Engineer: This site on a bacterial HEPN domain-containing protein poses a mixed chemical problem. Its largely helical surface sets acidic side chains, which need water or polar partners, beside hydrophobic ones that favor burial. The binder is a nanobody, and numbering runs sequentially along each chain, not by an antibody scheme.

Target: MNAIKDDLTKGWLIKAKRDLLSARQLAQGPAPLLDTAAYHCQQAGEKAIKGFLVFHDIRFEKTHDLDVLISQAAEIETGFLACRQAGRILTPLAVAFRYPGDYIEPELEEYQEAFSAAQEIYDFVTDLLPERLNA

Starting nanobody: EVQLLESGGGEVQPGGSLRLSCAASGFTFSIASMSWYRQAPGKQREWVSTIGKGGRTHYAESVKGRFTISRDNAKNTLYLQMSSLRAEDTAVYYCAANLFFKTTSDVRRYWGQGTLVTVKP

Folding the sequences together gives this model.
Amino acid sequence: MNAIKDDLTKGWLIKAKRDLLSARQLAQGPAPLLDTAAYHCQQAGEKAIKGFLVFHDIRFEKTHDLDVLISQAAEIETGFLACRQAGRILTPLAVAFRYPGDYIEPELEEYQEAFSAAQEIYDFVTDLLPERLNA
Amino acid sequence: EVQLLESGGGEVQPGGSLRLSCAASGFTFSIASMSWYRQAPGKQREWVSTIGKGGRTHYAESVKGRFTISRDNAKNTLYLQMSSLRAEDTAVYYCAANLFFKTTSDVRRYWGQGTLVTVKP
Repeated sequence: MNAIKDDLTKGWLIKAKRDLLSARQLAQGPAPLLDTAAYHCQQAGEKAIKGFLVFHDIRFEKTHDLDVLISQAAEIETGFLACRQAGRILTPLAVAFRYPGDYIEPELEEYQEAFSAAQEIYDFVTDLLPERLNA
Repeated sequence: EVQLLESGGGEVQPGGSLRLSCAASGFTFSIASMSWYRQAPGKQREWVSTIGKGGRTHYAESVKGRFTISRDNAKNTLYLQMSSLRAEDTAVYYCAANLFFKTTSDVRRYWGQGTLVTVKP
């Protein structure tokens, strides 16, 4: 058993779940912060895939581009190719708020699509990893 | 010893239905992640569907809405209900189990022998 790898894998999954919880919290209430919630959806998807890659001893570059991460994960499990559309939805949300005037705040439906994409990736990853690593 | 025995393949007309079964033994079925893969002639084996131990299902885009994966933990059996079959679904279908070993942090994937599904043109 590689206790360091298990701890790192679980750490990534815990952080991914916290991003999902944060997104849901930020999107609720009378003054929702949908741009910030959408950012956390991208972070959740990114971190979930990184957890899968750590578990399988695959190095990954620092990147917010989910297509890169999904392509690496697909070398181990081709089912990740079904996540490409989710990755395309999420990837722009990592940088969407960097420049004023270039991005319109997401509508509720756009946030909901991002959250569903992030949840899809998170659930697929956790169903492919041992139960002891569930967040 | 892990064994996975697929059945239910055969010939079917376009638009038809088939139900594949995979009888499993030699491991604790109820805690395993179970999948279906397929391999058409001249192509690489491709993922079709996965069902987690808790019953959550995942599907390739090409089969969403047409195929349903399920499991019966009391019978140690994995199923794939296929409907609205197309010529592109012609392939050998394989049952797979992902087993996690407490002592190695490894996943090992075990394969059945496959069952042929032919959708006539």

Analyst: All structures and outcomes here are computed, and none is measured experimentally. In the starting model, the binder's CDR2 meets target Asp123 and Asp127, its CDR3 lies against target Phe55, Leu129 and Pro130, and its framework Trp47 covers target Gly79 and Phe124.

Engineer: The first step puts proline in place of Ser33 and serine in place of Phe101 in the nanobody. Do you agree that this makes a better binder?

Analyst: I agree, it is predicted to bind better, and it becomes the current lead. In CDR1, Ser33 hydrogen-bonds to the backbone of target Asp127, which proline only brushes. Position 101 in CDR3 grazes target Arg132 either way. Binder Trp47 also loses its backbone hydrogen bond to target Thr78, and binder Phe100 its packing against target Leu128. These losses do not explain the gain, and neither substitution can be credited alone.

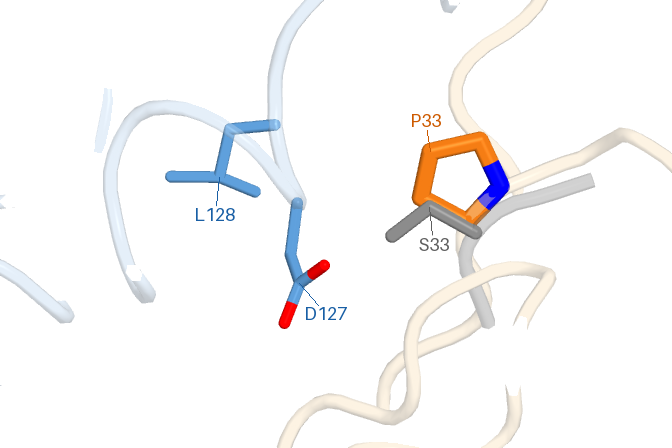
Proline in place of Ser33, with the old side chain gray, the new one orange, and target Asp127 and Leu128 blue. Only one of the repeated predictions is pictured each time, with dashes for its possible hydrogen bonds; the text counts only contacts that most of the models share.

Engineer: With tyrosine in place of Lys102, does the nanobody bind more or less avidly than the current lead?

Analyst: Far less avidly, by prediction. This CDR3 lysine only skims target Met1, yet the variant has no reliable placement on the target. So slight a contact cannot explain that, though the loop may accommodate an aromatic ring poorly.

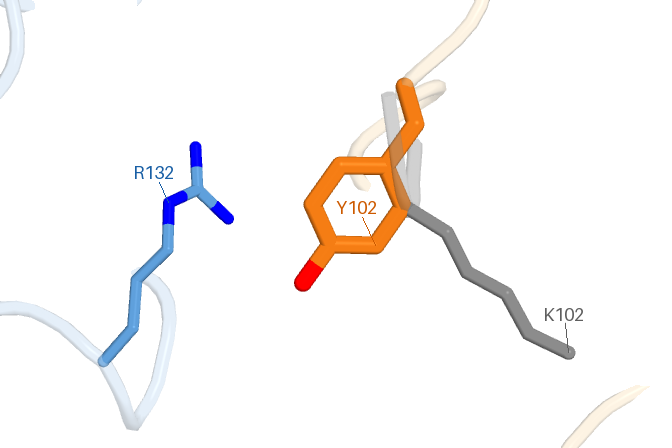
Tyrosine in place of Lys102, with target Arg132.

Engineer: Do phenylalanine in place of Gly52 and glutamate in place of Thr103 reduce affinity?

Analyst: Yes, predicted affinity falls sharply, and no convincing complex emerges. Gly52 in CDR2 lightly touches target Asp127, while Thr103 in CDR3 shares a backbone hydrogen bond with target Met1. A ring may not fit where glycine sits, but the added charge could also matter.

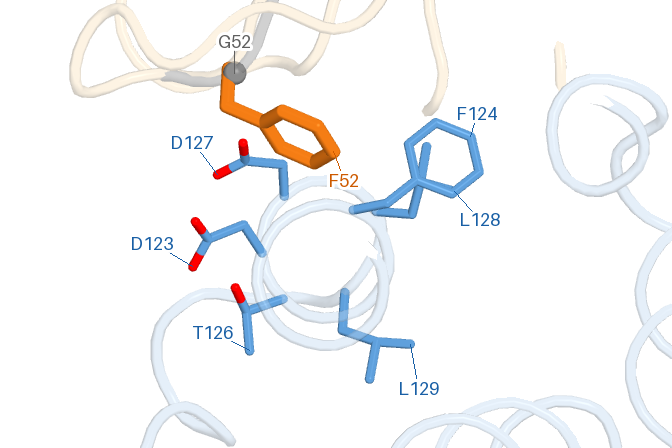
Phenylalanine in place of Gly52, overlaid on the earlier pose, with target Asp123, Phe124, Asp127 and Leu128.

Engineer: Is it correct that serine in place of Ile31 outperforms the current lead?

Analyst: Yes, it does in modelled binding, and the substitution is carried forward. Neither residue at this CDR1 position keeps a steady contact with the target. Elsewhere, binder Trp47 regains its bond to target Thr78, and binder Ser101 and Thr104 gain backbone hydrogen bonds to target Arg132. The benefit may be indirect, through how the loops settle.

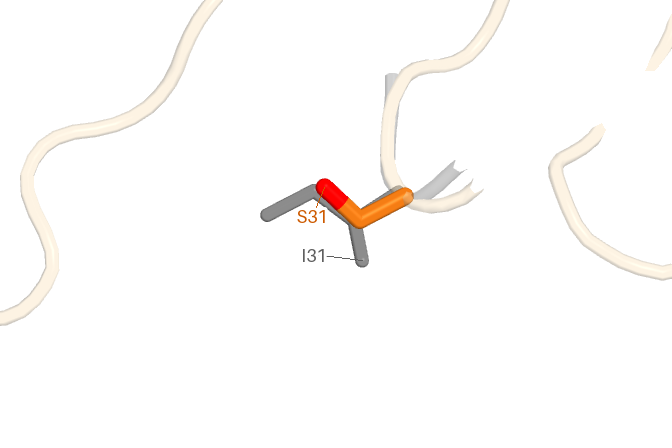
Serine in place of Ile31 on the binder.

Engineer: Classify alanine in place of Gly52 together with lysine in place of Arg56: enhancing, neutral or detrimental?

Analyst: Strongly detrimental to predicted affinity, with no dependable binding geometry. Arg56 in CDR2 lies against target Asp123 and Asp127, forms salt bridges with both, and hydrogen-bonds to target Thr126. Lysine keeps the charge but lacks arginine's broad array of hydrogen-bond donors, while alanine adds a methyl near target Asp127. Either could be responsible.

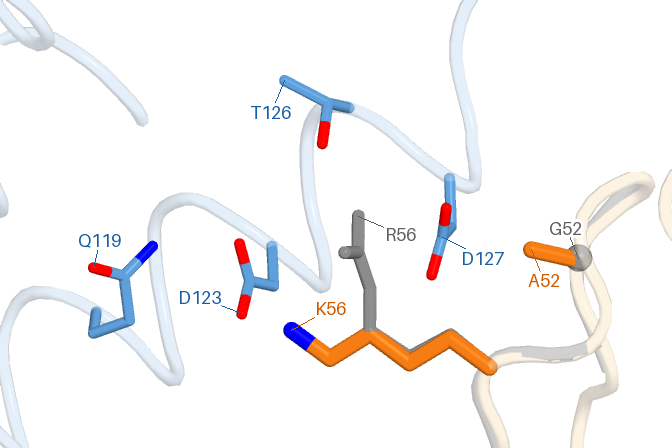
Lysine in place of Arg56 and alanine in place of Gly52, overlaid on the earlier pose, with target Asp123, Thr126 and Asp127.

Engineer: Suppose I claim that glutamine in place of Lys102 makes a better binder. Do you agree?

Analyst: I disagree; predicted binding is about equal, so the current lead stays. Lysine now grazes target Arg132, and glutamine makes no lasting contact. The charge seems dispensable, which suggests that tyrosine's trouble lies in its size or shape.

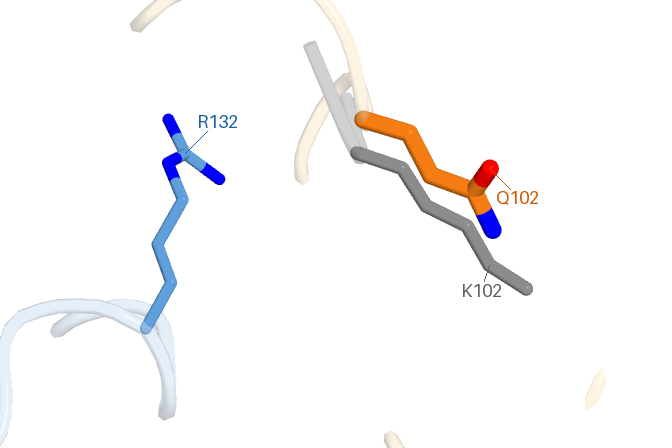
Glutamine in place of Lys102, with target Arg132.

Engineer: Is binding more or less avid with valine in place of Thr103?

Analyst: About equally avid in the model, and threonine stays. In the current lead it has no steady partner, whereas valine makes a backbone-to-backbone hydrogen bond with target Met1. Meanwhile, binder Trp47 loses both its bond and its packing with target Thr78, so the changes may offset each other.

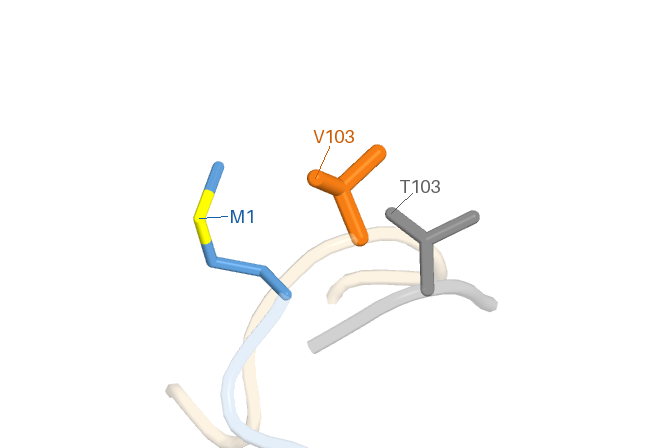
Valine in place of Thr103, with target Met1.

Engineer: Does isoleucine in place of Phe100 lower affinity?

Analyst: Yes, it is expected to lower it greatly. This CDR3 ring rests on the hydrophobic patch of target Phe55, Leu129 and Pro130, and the variant finds no trustworthy fit. Isoleucine is also hydrophobic, but its short, branched shape probably cannot cover the same surface.

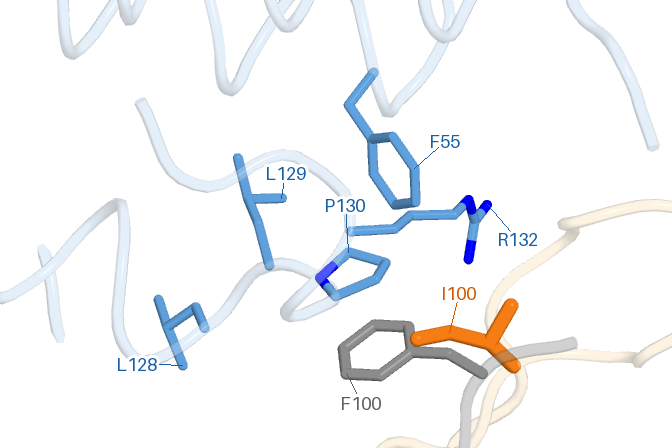
Isoleucine in place of Phe100, with target Phe55, Leu129 and Pro130.

Engineer: Is it fair to say that methionine in place of Phe100 outperforms the current lead?

Analyst: No, its predicted binding is far worse, and its position on the target is uncertain. Even a flexible hydrophobic chain fails to replace the ring, which suggests that this patch favors a broad, flat partner.

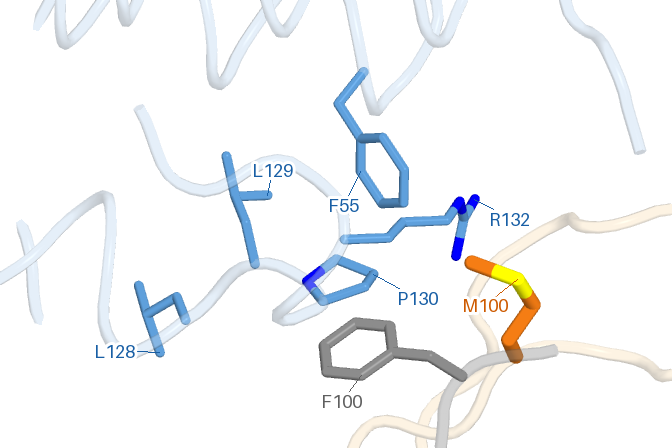
Methionine in place of Phe100, with target Phe55, Leu129 and Pro130.

Engineer: Is asparagine in place of Arg56 enhancing, neutral or detrimental?

Analyst: Highly detrimental to computed affinity. Short, neutral asparagine hardly reaches target Asp123 and Asp127, so both salt bridges go, along with the bond to target Thr126. Binder His58 also stops packing against target Asp127. Both reach and charge probably matter here.

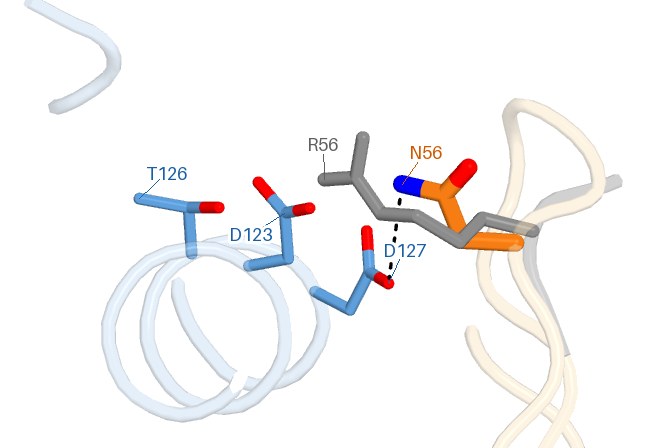
Asparagine in place of Arg56, with target Asp123, Thr126 and Asp127.

Engineer: Take the claim that glycine in place of Arg56 improves binding. Agree or disagree?

Analyst: Disagree; it is predicted to bind worse. Arginine's network shrinks to a faint touch on target Asp127. Binder Lys53 loses its salt bridge with target Glu131, and binder Trp47 its bond to target Thr78. However, Lys53 gains hydrogen bonds to the backbones of target Thr126 and Leu129, and binder Pro33 settles against target Leu128. That may be why the loss is milder than with asparagine.

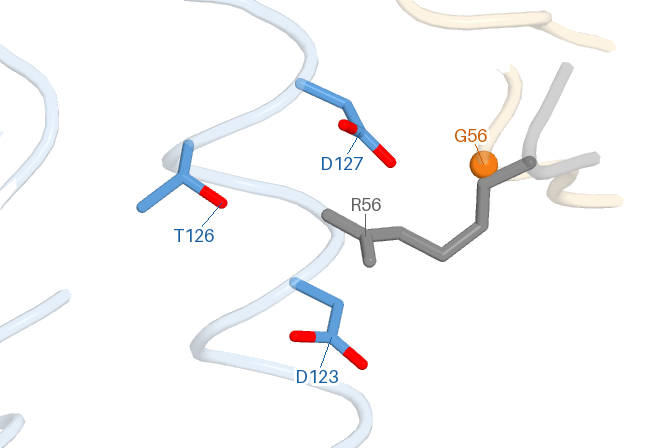
Glycine in place of Arg56, with target Asp123, Thr126 and Asp127.

Engineer: Does histidine in place of Arg56 make binding more or less avid?

Analyst: Much less avid, according to the prediction. Histidine keeps packing against target Asp123 but, being shorter and mostly neutral, is a poor substitute in salt bridges, and it forms none. Binder Pro33 gains packing against target Asp127 as binder His58 loses it. The binder also gives up its Lys53 salt bridge and Trp47 backbone bond.

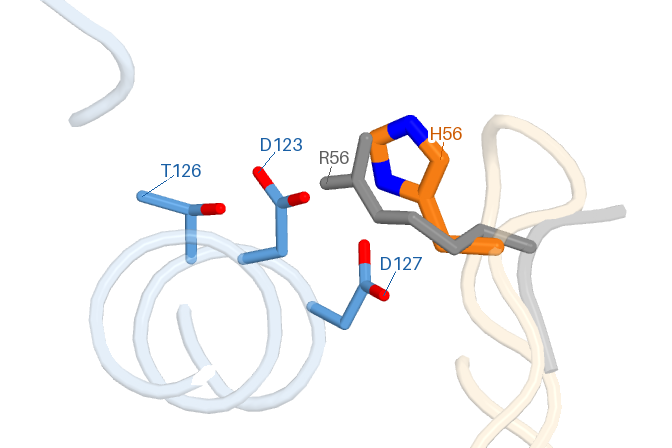
Histidine in place of Arg56, with target Asp123, Thr126 and Asp127.

Engineer: Does asparagine in place of Tyr59 reduce affinity?

Analyst: Yes, modelled affinity drops. Both residues at this CDR2 position merely brush target Ala82, so the contacts do not explain it. Tyrosine might help support the nanobody's own structure.

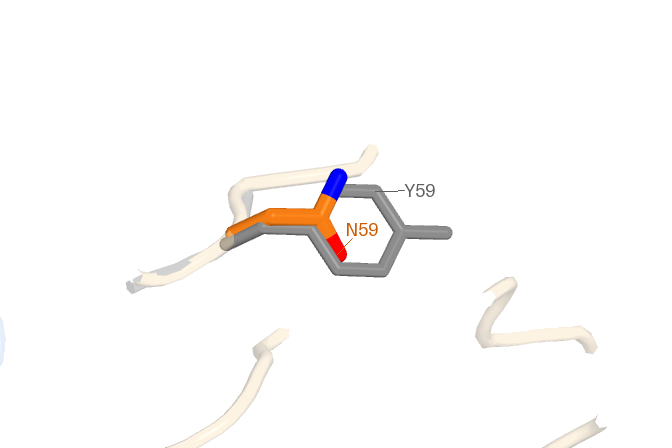
Asparagine in place of Tyr59 on the binder.

Engineer: Is it correct that leucine in place of Gly52 outperforms the current lead?

Analyst: No, it falls far behind in predicted binding. Glycine sits just within reach of target Asp127, and with leucine no credible bound arrangement appears. This step changes position 52 alone, supporting the inference that there is little room for a side chain.

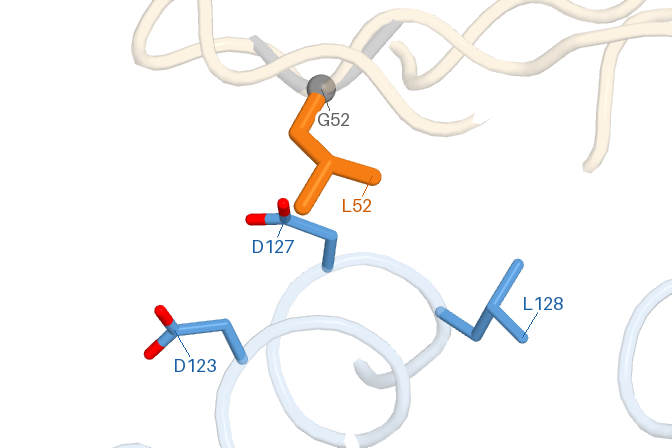
Leucine in place of Gly52, overlaid on the earlier pose, with target Asp123, Asp127 and Leu128.

Engineer: How would you classify serine in place of Lys53: enhancing, neutral or detrimental?

Analyst: Enhancing for predicted affinity, and this variant becomes the current lead. The CDR2 lysine packs against target Glu131 and forms a salt bridge with it, whereas serine makes a hydrogen bond to it. Binder Trp47 loses its bond and packing with target Thr78. The contacts alone do not account for the gain, though a short polar group may cost less to immobilize and strip of water.

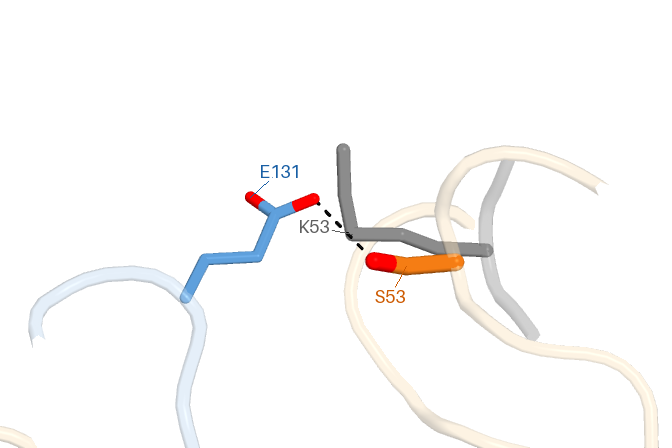
Serine in place of Lys53, with target Glu131.

Engineer: Would you agree that threonine in place of Pro33, with lysine in place of Gly52, makes a better binder?

Analyst: I disagree; it is expected to bind far worse, with no well-defined complex. Both original residues lightly touch target Asp127. Crowding at binder position 52 would fit the leucine result, but losing proline's rigidity may contribute.

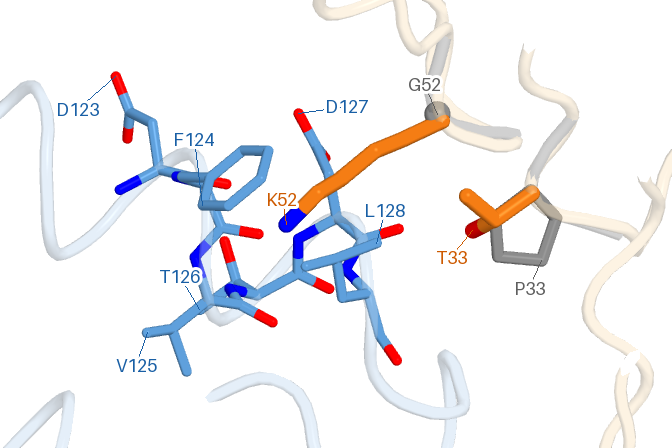
Lysine in place of Gly52 and threonine in place of Pro33, overlaid on the earlier pose, with target Asp123 through Leu128.

Engineer: With threonine in place of Arg56 and alanine in place of Ser105, is binding more or less avid?

Analyst: Far less avid in the model, which cannot place the variant reliably. Ser105 in CDR3 rests against target Lys5 and hydrogen-bonds to target Asp6, and alanine lacks its hydroxyl. Losing arginine's salt bridges could be enough by itself, so alanine's share is unknown.

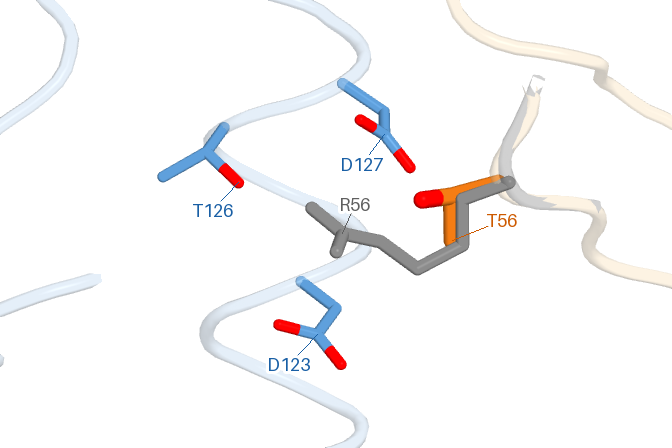
Threonine in place of Arg56, overlaid on the earlier pose, with target Asp123, Thr126 and Asp127.

Engineer: Do serine in place of Arg56 and proline in place of Ser105 reduce affinity?

Analyst: Yes, computed affinity falls steeply, and the binding geometry is unresolved. Serine is probably too short to span the target's aspartate pair, while proline restricts the backbone and offers no hydroxyl to target Asp6. Their effects cannot be separated.

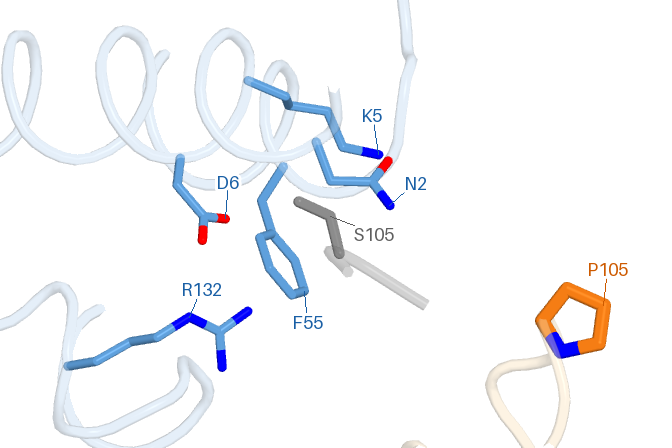
Proline in place of Ser105, overlaid on the earlier pose, with target Asn2, Lys5 and Asp6.

Engineer: Which design ranks highest overall?

Analyst: The one with serine in place of Ile31, proline in place of Ser33, serine in place of Lys53 and serine in place of Phe101. It is predicted to bind far better than the start, with a confidently modelled interface.

Its sequence: EVQLLESGGGEVQPGGSLRLSCAASGFTFSSAPMSWYRQAPGKQREWVSTIGSGGRTHYAESVKGRFTISRDNAKNTLYLQMSSLRAEDTAVYYCAANLFSKTTSDVRRYWGQGTLVTVKP

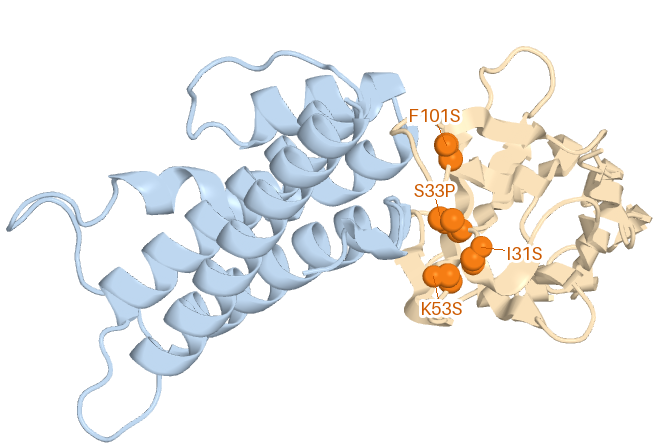
The final complex, with the target pale blue, the binder pale orange, and side chains that differ from the start as orange spheres.

Engineer: What does this target want from a binder?

Analyst: The predictions favor arginine at binder position 56 to bridge target Asp123 and Asp127, glycine at 52 beside it, and phenylalanine at 100 on the hydrophobic patch. They also favor serines at binder positions 31 and 53, and Pro33 and Ser101 as a pair.

Other contacts carry the modelled interface without being tested singly. Binder Tyr37 and Arg109 supply polar partners for target Glu77, binder His58 for target Asp127, and binder Ser105 for target Asp6. Binder Trp47 and Val107 provide hydrophobic cover for target Phe124 and Phe55, respectively.

The binder tolerates glutamine at 102 and valine at 103. The predictions argue against bulk at 52, shorter neutral residues at 56, aliphatic replacements at 100, tyrosine at 102 and asparagine at 59, so even a position that scarcely meets the target is not necessarily free to change.